Designing a nanobody against alkylmercury lyase

A tyrosine near the N-terminus of alkylmercury lyase, our target from Pseudomonadota, projects from a helix to meet both the framework and CDR3 of the starting nanobody. All structures and outcomes here are computed rather than measured.

Target sequence: MDKTIYSKKIAESLSSGNHPEEFATLFVTLLRQLVMGRPVSREALGTALGWSGQRVATVLEPAPGTEYDEQGNIIGLGLTLRETPHVFEVDGRRLYTWCALDTLMFPALIGKTARVTSRCVATGRPITLTVAPEAVLQVEPAETMVSLLTPDASPDIRCSFCCHVHFFASPSVANAWASTHPGIELVPVENAFGLGHLIAHKLLEDSERNTA

Starting nanobody: QVQLVESGGGLVQPGGSLRLSCAASGFTSGTGILIGMGWFRQAPGQGLEAVAAIFLFGFMQYYADSVKGRFTISRDNSKNTLYLQMNSLRAEDTAVYYCAAEEIKFGRKFKSEEYWGQGTLVTVSS

Modelled complex:
Amino acid sequence: MDKTIYSKKIAESLSSGNHPEEFATLFVTLLRQLVMGRPVSREALGTALGWSGQRVATVLEPAPGTEYDEQGNIIGLGLTLRETPHVFEVDGRRLYTWCALDTLMFPALIGKTARVTSRCVATGRPITLTVAPEAVLQVEPAETMVSLLTPDASPDIRCSFCCHVHFFASPSVANAWASTHPGIELVPVENAFGLGHLIAHKLLEDSERNTA
Amino acid sequence: QVQLVESGGGLVQPGGSLRLSCAASGFTSGTGILIGMGWFRQAPGQGLEAVAAIFLFGFMQYYADSVKGRFTISRDNSKNTLYLQMNSLRAEDTAVYYCAAEEIKFGRKFKSEEYWGQGTLVTVSS
Repeated sequence: MDKTIYSKKIAESLSSGNHPEEFATLFVTLLRQLVMGRPVSREALGTALGWSGQRVATVLEPAPGTEYDEQGNIIGLGLTLRETPHVFEVDGRRLYTWCALDTLMFPALIGKTARVTSRCVATGRPITLTVAPEAVLQVEPAETMVSLLTPDASPDIRCSFCCHVHFFASPSVANAWASTHPGIELVPVENAFGLGHLIAHKLLEDSERNTA
Repeated sequence: QVQLVESGGGLVQPGGSLRLSCAASGFTSGTGILIGMGWFRQAPGQGLEAVAAIFLFGFMQYYADSVKGRFTISRDNSKNTLYLQMNSLRAEDTAVYYCAAEEIKFGRKFKSEEYWGQGTLVTVSS
């Protein structure tokens, strides 16, 4: 079986509605605009996509955690202008992400290398790494771990997922923390990068199929 | 070996409700992660149609236009079970409903693996 059959079947069956290829196109476009360090109007996003405002709103519907400023401009969807524990520095601009996995996934989507600064959620120890589109480098501490969780049944992915996706300074610290948090999978940062990279490339493939 | 088993199908009158369940088993912790699950259906003489899906740890949820507002997809991680709540059922919802899942396996090369259930029949008829 082709490794993209599940995603292809989704796209083919939902071609008249909110299908993954339209969201992927919007999301990649939005991230590339947000990385410039300024709020993104829905009108500017629609212009960049060649979409009506209604189409933009419809495609954003599956992402209810989208952050807006007082003028209704988008300031965050995974990548955010609003401060979080996860600093994501690109081209000298200081941005943030909702969770640890975002820092590992987004460089491939935006085509830029990021310097990431965060902390171990259990101990507060600083964690730094460089994330390029195709590699994770300069990981300090070297044994940094990431927690992953499949979200339960919450409409707000930020609360149900991102609150549980953290960096940890070591396997021992991560395992101690996980013993009180059922449903957590712990992986080395290299595996979390590999997962994020694979997801990013699926999103890029879906985006390219949707662009004409 | 990973298995998906659907249940909850049956005969129901138009306007009625059903809840489909998909129990997932056989996953080995630490070797991969489930990144998407969804429901698909096939009516007699028709192709396979995606109904609803949860992707990217719930970050993206999708519904076919024909079911929006009537169907709700959800997942219970403690039971490793996917649900489809089907309300206001119509004759055109009659189909075999399939559960599907996508797993990313860790290793030297990461691999996407796809799993399908055997299906459960939903009949909406007077």

Numbering runs sequentially along each chain, without an antibody scheme. Swaps are always in the binder, and each variant is built from and compared with the baseline, the best design so far.

1. Binder Ala100 and Glu114 in CDR3 both touch target Tyr6; Glu114 also hydrogen-bonds to its backbone and touches target Ile5. Is binding diminished in A100I+E114Y? Prediction: No, it is undiminished, and the baseline stays. The binder shifts, moving Ile100 onto target Ile10 and Tyr114 onto target Ser7. New contacts elsewhere may offset those lost at Tyr6.

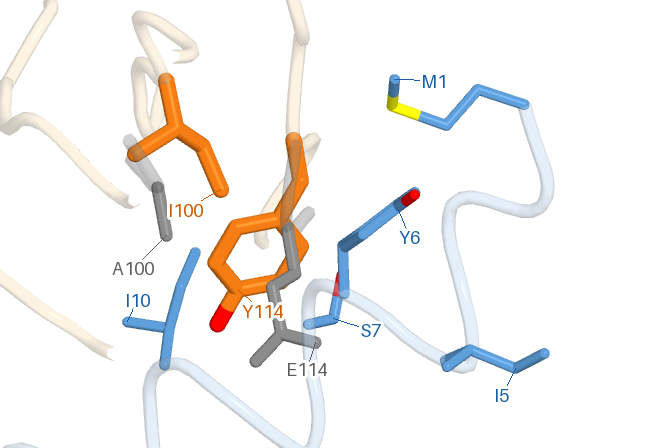
A100I and E114Y near target Tyr6, Ser7 and Ile10, with old side chains gray, new ones orange and target residues blue. Throughout, dashed lines are the polar contacts of just the one model drawn; the discussion ignores those that don't recur across predictions.

2. Binder Phe110 lies against target Asn191, Gly194 and Leu195, while Glu114 bonds to target Tyr6. Is F110V+E114D tolerated without loss of affinity? Prediction: Yes, with affinity about unchanged, so the baseline stands. Asp114 preserves glutamate's contacts. Val110 keeps only Gly194, but binder Phe106 picks up Leu195, perhaps compensating.

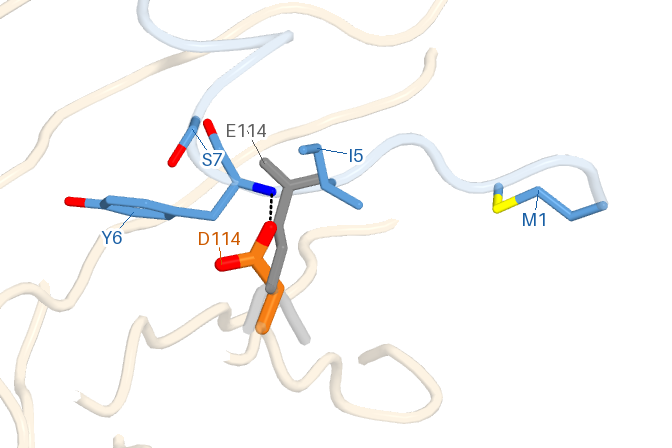
E114D beside target Ile5, Tyr6 and Ser7.

3. Binder Phe57 touches target Phe161, and Phe106 touches target Val187. Suppose you are considering ordering F57Y+F106V: does it bind better or worse than the baseline? Prediction: Worse; binding drops. No reliable pose emerges. Burying a hydroxyl or shrinking a hydrophobic side chain could each be costly.

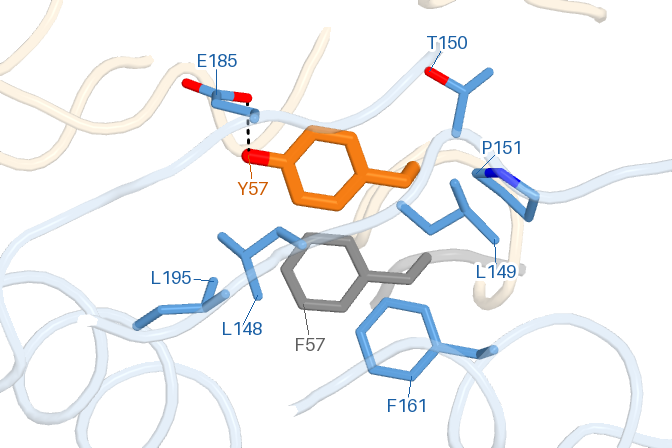
F57Y near target Pro151, Phe161 and Leu195.

4. Binder Lys111 has no lasting target contact, whereas Glu114 holds target Ile5 and Tyr6. Does K111E+E114V improve, impair or maintain binding? Prediction: It likely maintains it, leaving the baseline unchanged. Val114 gives up the hydrogen bond and meets target Ser7 and Ile10. Fresh packing, including binder Leu48 on target Tyr6, may balance the loss.

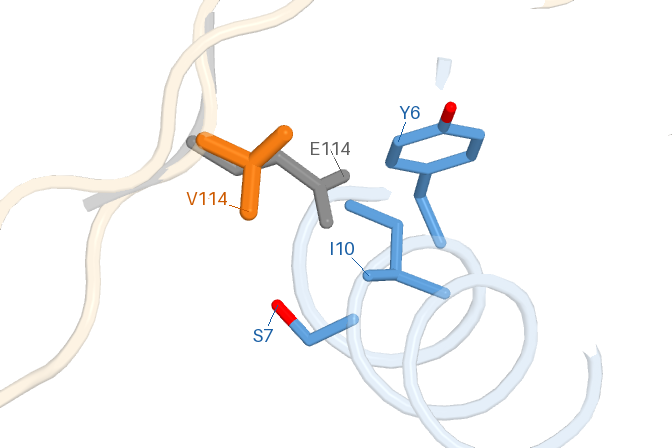
E114V near target Tyr6, Ser7 and Ile10, with the earlier binder overlaid on the variant's pose.

5. Binder Ala100 rests on target Tyr6, and Ile104 on target Leu198. Is binding diminished in A100N+I104G? Prediction: Yes, greatly. The binder cannot be placed with confidence. Asparagine may fit poorly against the ring, while glycine removes a hydrophobic side chain and could loosen CDR3.

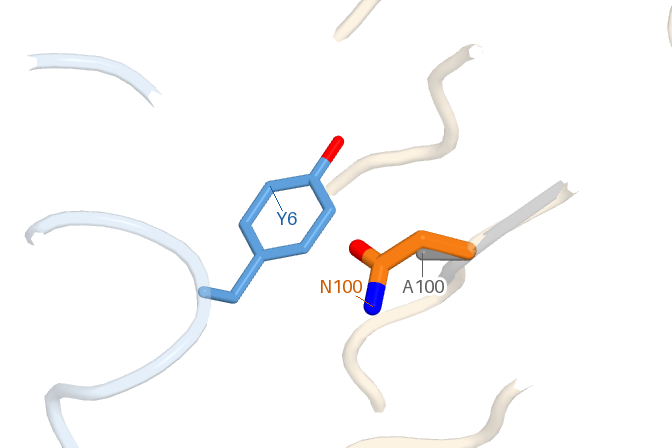
A100N beside target Tyr6, overlaid on the earlier pose.

6. Binder Phe59 in CDR2 lacks a steady partner, while Phe110 covers the target helix around Gly194. Is F59G+F110V tolerated without loss of affinity? Prediction: No, affinity is lost. The pose is uncertain. Since variant 2 tolerates Val110, added loop flexibility from Gly59 is a plausible cause, though untested alone.

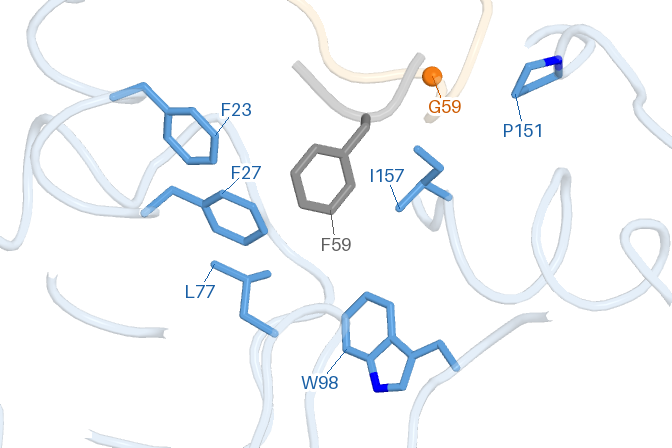
F59G near target Phe23, Phe27 and Ile157, overlaid on the earlier pose.

7. The backbone of binder Gly30 in CDR1 hydrogen-bonds to target Glu185, and Phe110 meets target Asn191, Gly194 and Leu195. Would G30H+F110S bind better or worse than the baseline? Prediction: Worse; binding falls. There is no dependable pose to explain this. Histidine might strain the loop, or serine might be too polar for that helix face.

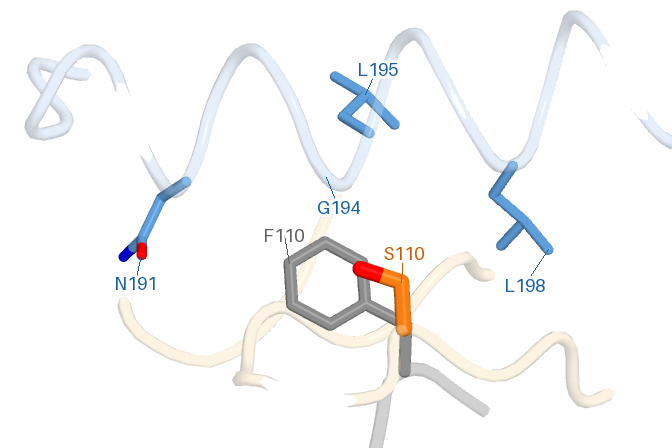
F110S near target Asn191, Gly194 and Leu195.

8. In CDR2, binder Leu56 contacts target Ile199, and Gly58 just grazes target Pro151. Does L56F+G58F improve, impair or maintain binding? Prediction: It likely improves it greatly, and this becomes the baseline. In a shifted pose, Phe58 nestles among target Phe23, Phe27, Met105, Ile199 and Leu203, while Phe56 meets target Thr150. Binder Leu34 gains a backbone hydrogen bond to Thr150, and Ser29 loses its bond to target Glu185. Filling a hydrophobic pocket with a ring probably helps, although the swaps are not tested separately.

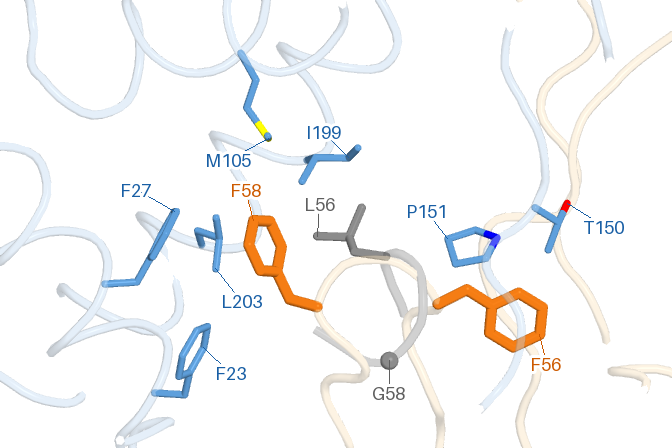
L56F and G58F near target Phe23, Phe27, Met105 and Thr150, with the earlier binder overlaid on the variant's pose.

9. Binder Gly32 brushes target Glu185, and Phe106 now contacts target Leu148, Val187 and Asn191. Is binding diminished in G32R+F106T? Prediction: Yes, diminished. Arg32 still hardly reaches Glu185. Thr106 retains Val187 and a backbone hydrogen bond to Asn191 but covers less surface, suggesting this patch prefers a large hydrophobic residue.

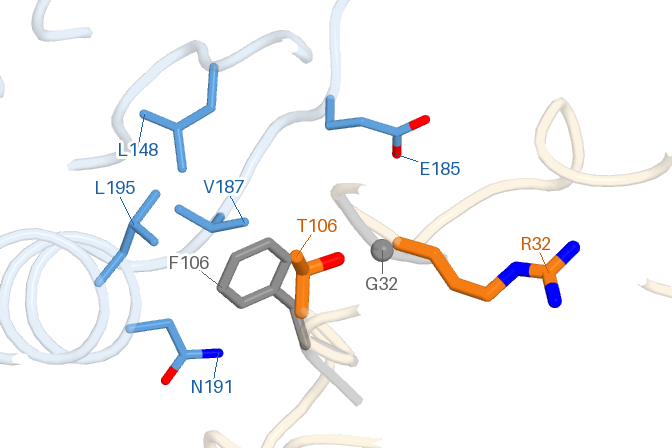
G32R and F106T near target Leu148, Glu185, Val187 and Asn191.

10. Binder Leu34 bonds through its backbone to target Thr150, and Gly36 skims target Tyr6. Is L34N+G36Y tolerated without loss of affinity? Prediction: No, much affinity is lost. No convincing pose is found. Tyrosine may crowd the space glycine leaves, or asparagine may unsettle CDR1.

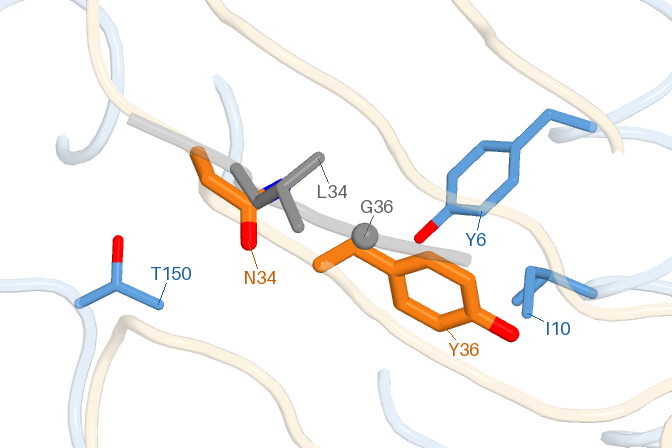
L34N and G36Y near target Tyr6, Ile10 and Thr150.

11. Binder Ala53 lightly touches target Tyr6, Ile10 and Leu14, while Glu114 now hydrogen-bonds to the target backbone at Ile5 and Tyr6. If you order A53L+E114Y, should you expect better or worse binding? Prediction: Far worse. The binder shifts, with Leu53 on target Ser13 and Leu14, and Tyr114 on target Ser7 and Ile10. Glutamate's hydrogen bonds vanish, as do those from binder Met37 and Ala50, so extra bulk may displace the binder along this helix.

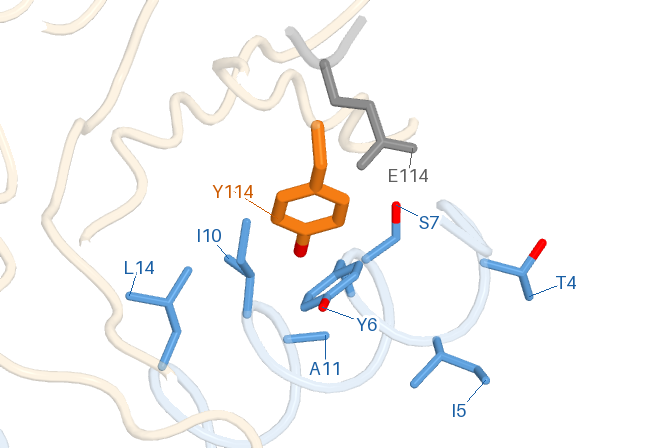
E114Y near target Ile5, Tyr6, Ser7 and Ile10.

12. The backbone of binder Thr31 bonds to target Glu185, and Glu114 holds target Thr4, Ile5 and Tyr6. Does T31N+E114Y improve, impair or maintain binding? Prediction: It likely impairs it severely. The pose moves: Asn31 scarcely meets Glu185, Tyr114 lies on target Ser7, and CDR1 loses contacts with target Leu149 and Thr150. Variant 1 tolerates Tyr114, so any penalty from it seems to depend on the pose or accompanying swap.

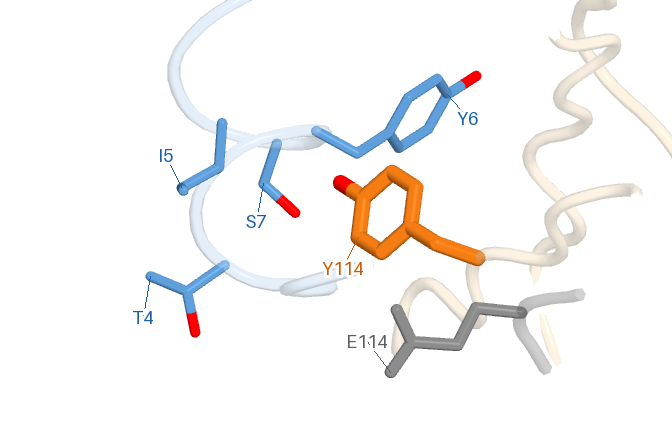
E114Y beside target Thr4, Ile5, Tyr6 and Ser7.

13. Binder Leu34 and Phe56 both engage target Thr150. Is binding diminished in L34I+F56V? Prediction: Yes, sharply. The pose changes, and Val56 meets target Pro151, Phe161 and Ile199. Ile34 touches Thr150 without the hydrogen bond, and binder Ile33 leaves target Leu149 and Thr150. The new packing apparently cannot replace that hold on the target loop.

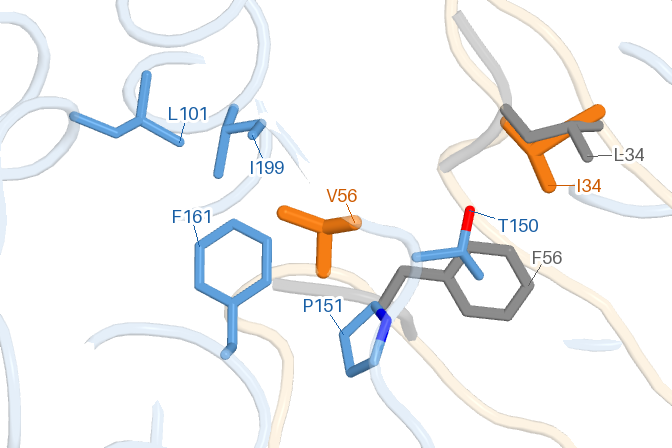
L34I and F56V near target Thr150, Pro151 and Phe161, with the earlier binder overlaid on the variant's pose.

14. Binder Phe57 sits among target Pro151, Phe161, Leu195 and Ile199; Tyr62 touches target Leu14 and hydrogen-bonds to target Asp206. Is F57T+Y62F tolerated without loss of affinity? Prediction: No, the loss is large. The pose is unresolved. One swap removes a well-packed ring and the other a bonding hydroxyl, and either could matter.

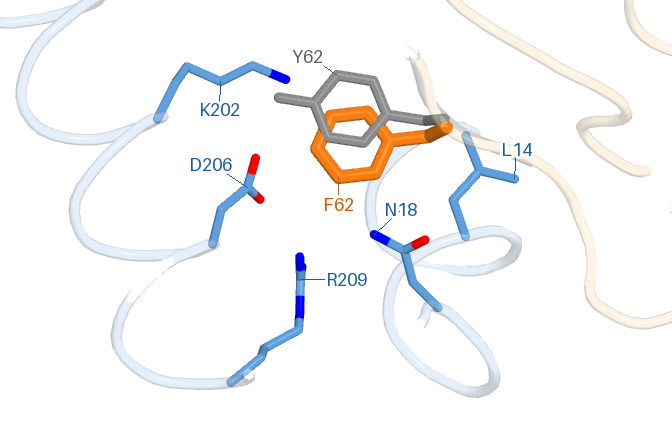
Y62F near target Leu14, Lys202 and Asp206, overlaid on the earlier pose.

15. Binder Ile33 lines target Leu148, Leu149 and Thr150, while Phe110 touches target Met1, Gly194 and Leu195. Would I33W+F110T bind better or worse than the baseline? Prediction: Worse; binding drops. Trp33 reaches toward target Pro151, Phe161 and Ile199, and Thr110 keeps only Gly194. Binder Leu34 loses its hydrogen bond and Phe57 loses Pro151, suggesting tryptophan crowds its neighbors.

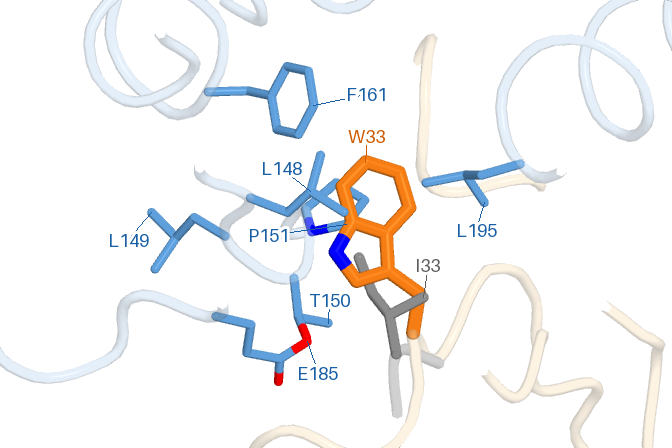
I33W near target Leu148, Thr150, Pro151 and Phe161.

16. Binder Phe110 still meets target Met1, Gly194 and Leu195, and Glu113 only grazes target Thr4. Does F110V+E113V improve, impair or maintain binding? Prediction: It likely improves it, and both swaps join the baseline. Val110 contacts target Asn191 and Gly194, binder Ile104 gains target Leu195, and Val113 has no stable partner. CDR3 may settle more comfortably, but the contacts do not clearly explain the gain.

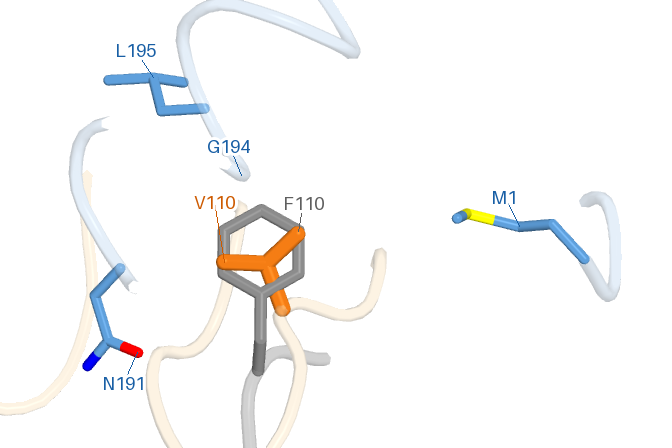
F110V near target Asn191, Gly194 and Leu195.

The best design is variant 16, carrying L56F+G58F+F110V+E113V. It is predicted to bind far better than the start, with a confidently modelled interface.

Final sequence: QVQLVESGGGLVQPGGSLRLSCAASGFTSGTGILIGMGWFRQAPGQGLEAVAAIFFFFFMQYYADSVKGRFTISRDNSKNTLYLQMNSLRAEDTAVYYCAAEEIKFGRKVKSVEYWGQGTLVTVSS

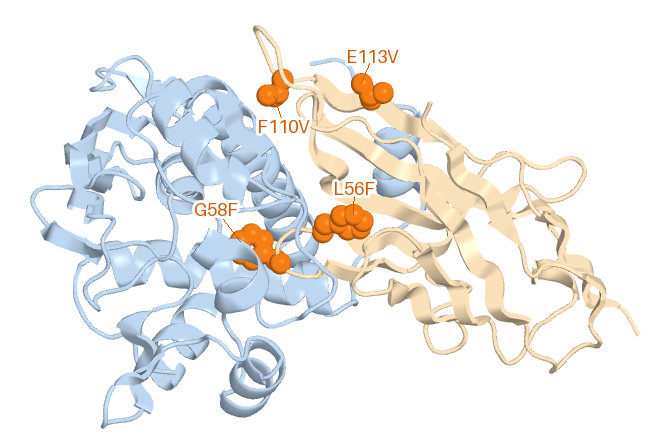
The final complex, with the target pale blue, the binder pale orange and changed side chains as orange spheres.

The predictions favor an aromatic CDR2: Phe58 in the pocket formed by target Phe23, Phe27 and Met105, Phe56 against target Thr150 and Pro151, Phe57 against target Phe161, and Tyr62 bonding to target Asp206. In CDR1, they favor aliphatic Ile33 and Leu34, preserving the backbone bond to target Thr150.

In CDR3, they favor hydrophobic Ile104 and Phe106 around target Leu195, while valine suffices at 110. Near target Tyr6 and Ile10, they favor small binder residues at 36, 53 and 100, and a carboxylate at 114 to bond with the helix backbone, although the starting design tolerates some alternatives at 100 and 114. Because every swap is paired, individual preferences remain inferences. On that basis, avoid stripping rings from CDR2, shrinking binder positions 104 or 106, or adding bulk that disturbs the hydrogen bonds to target Tyr6 and Thr150.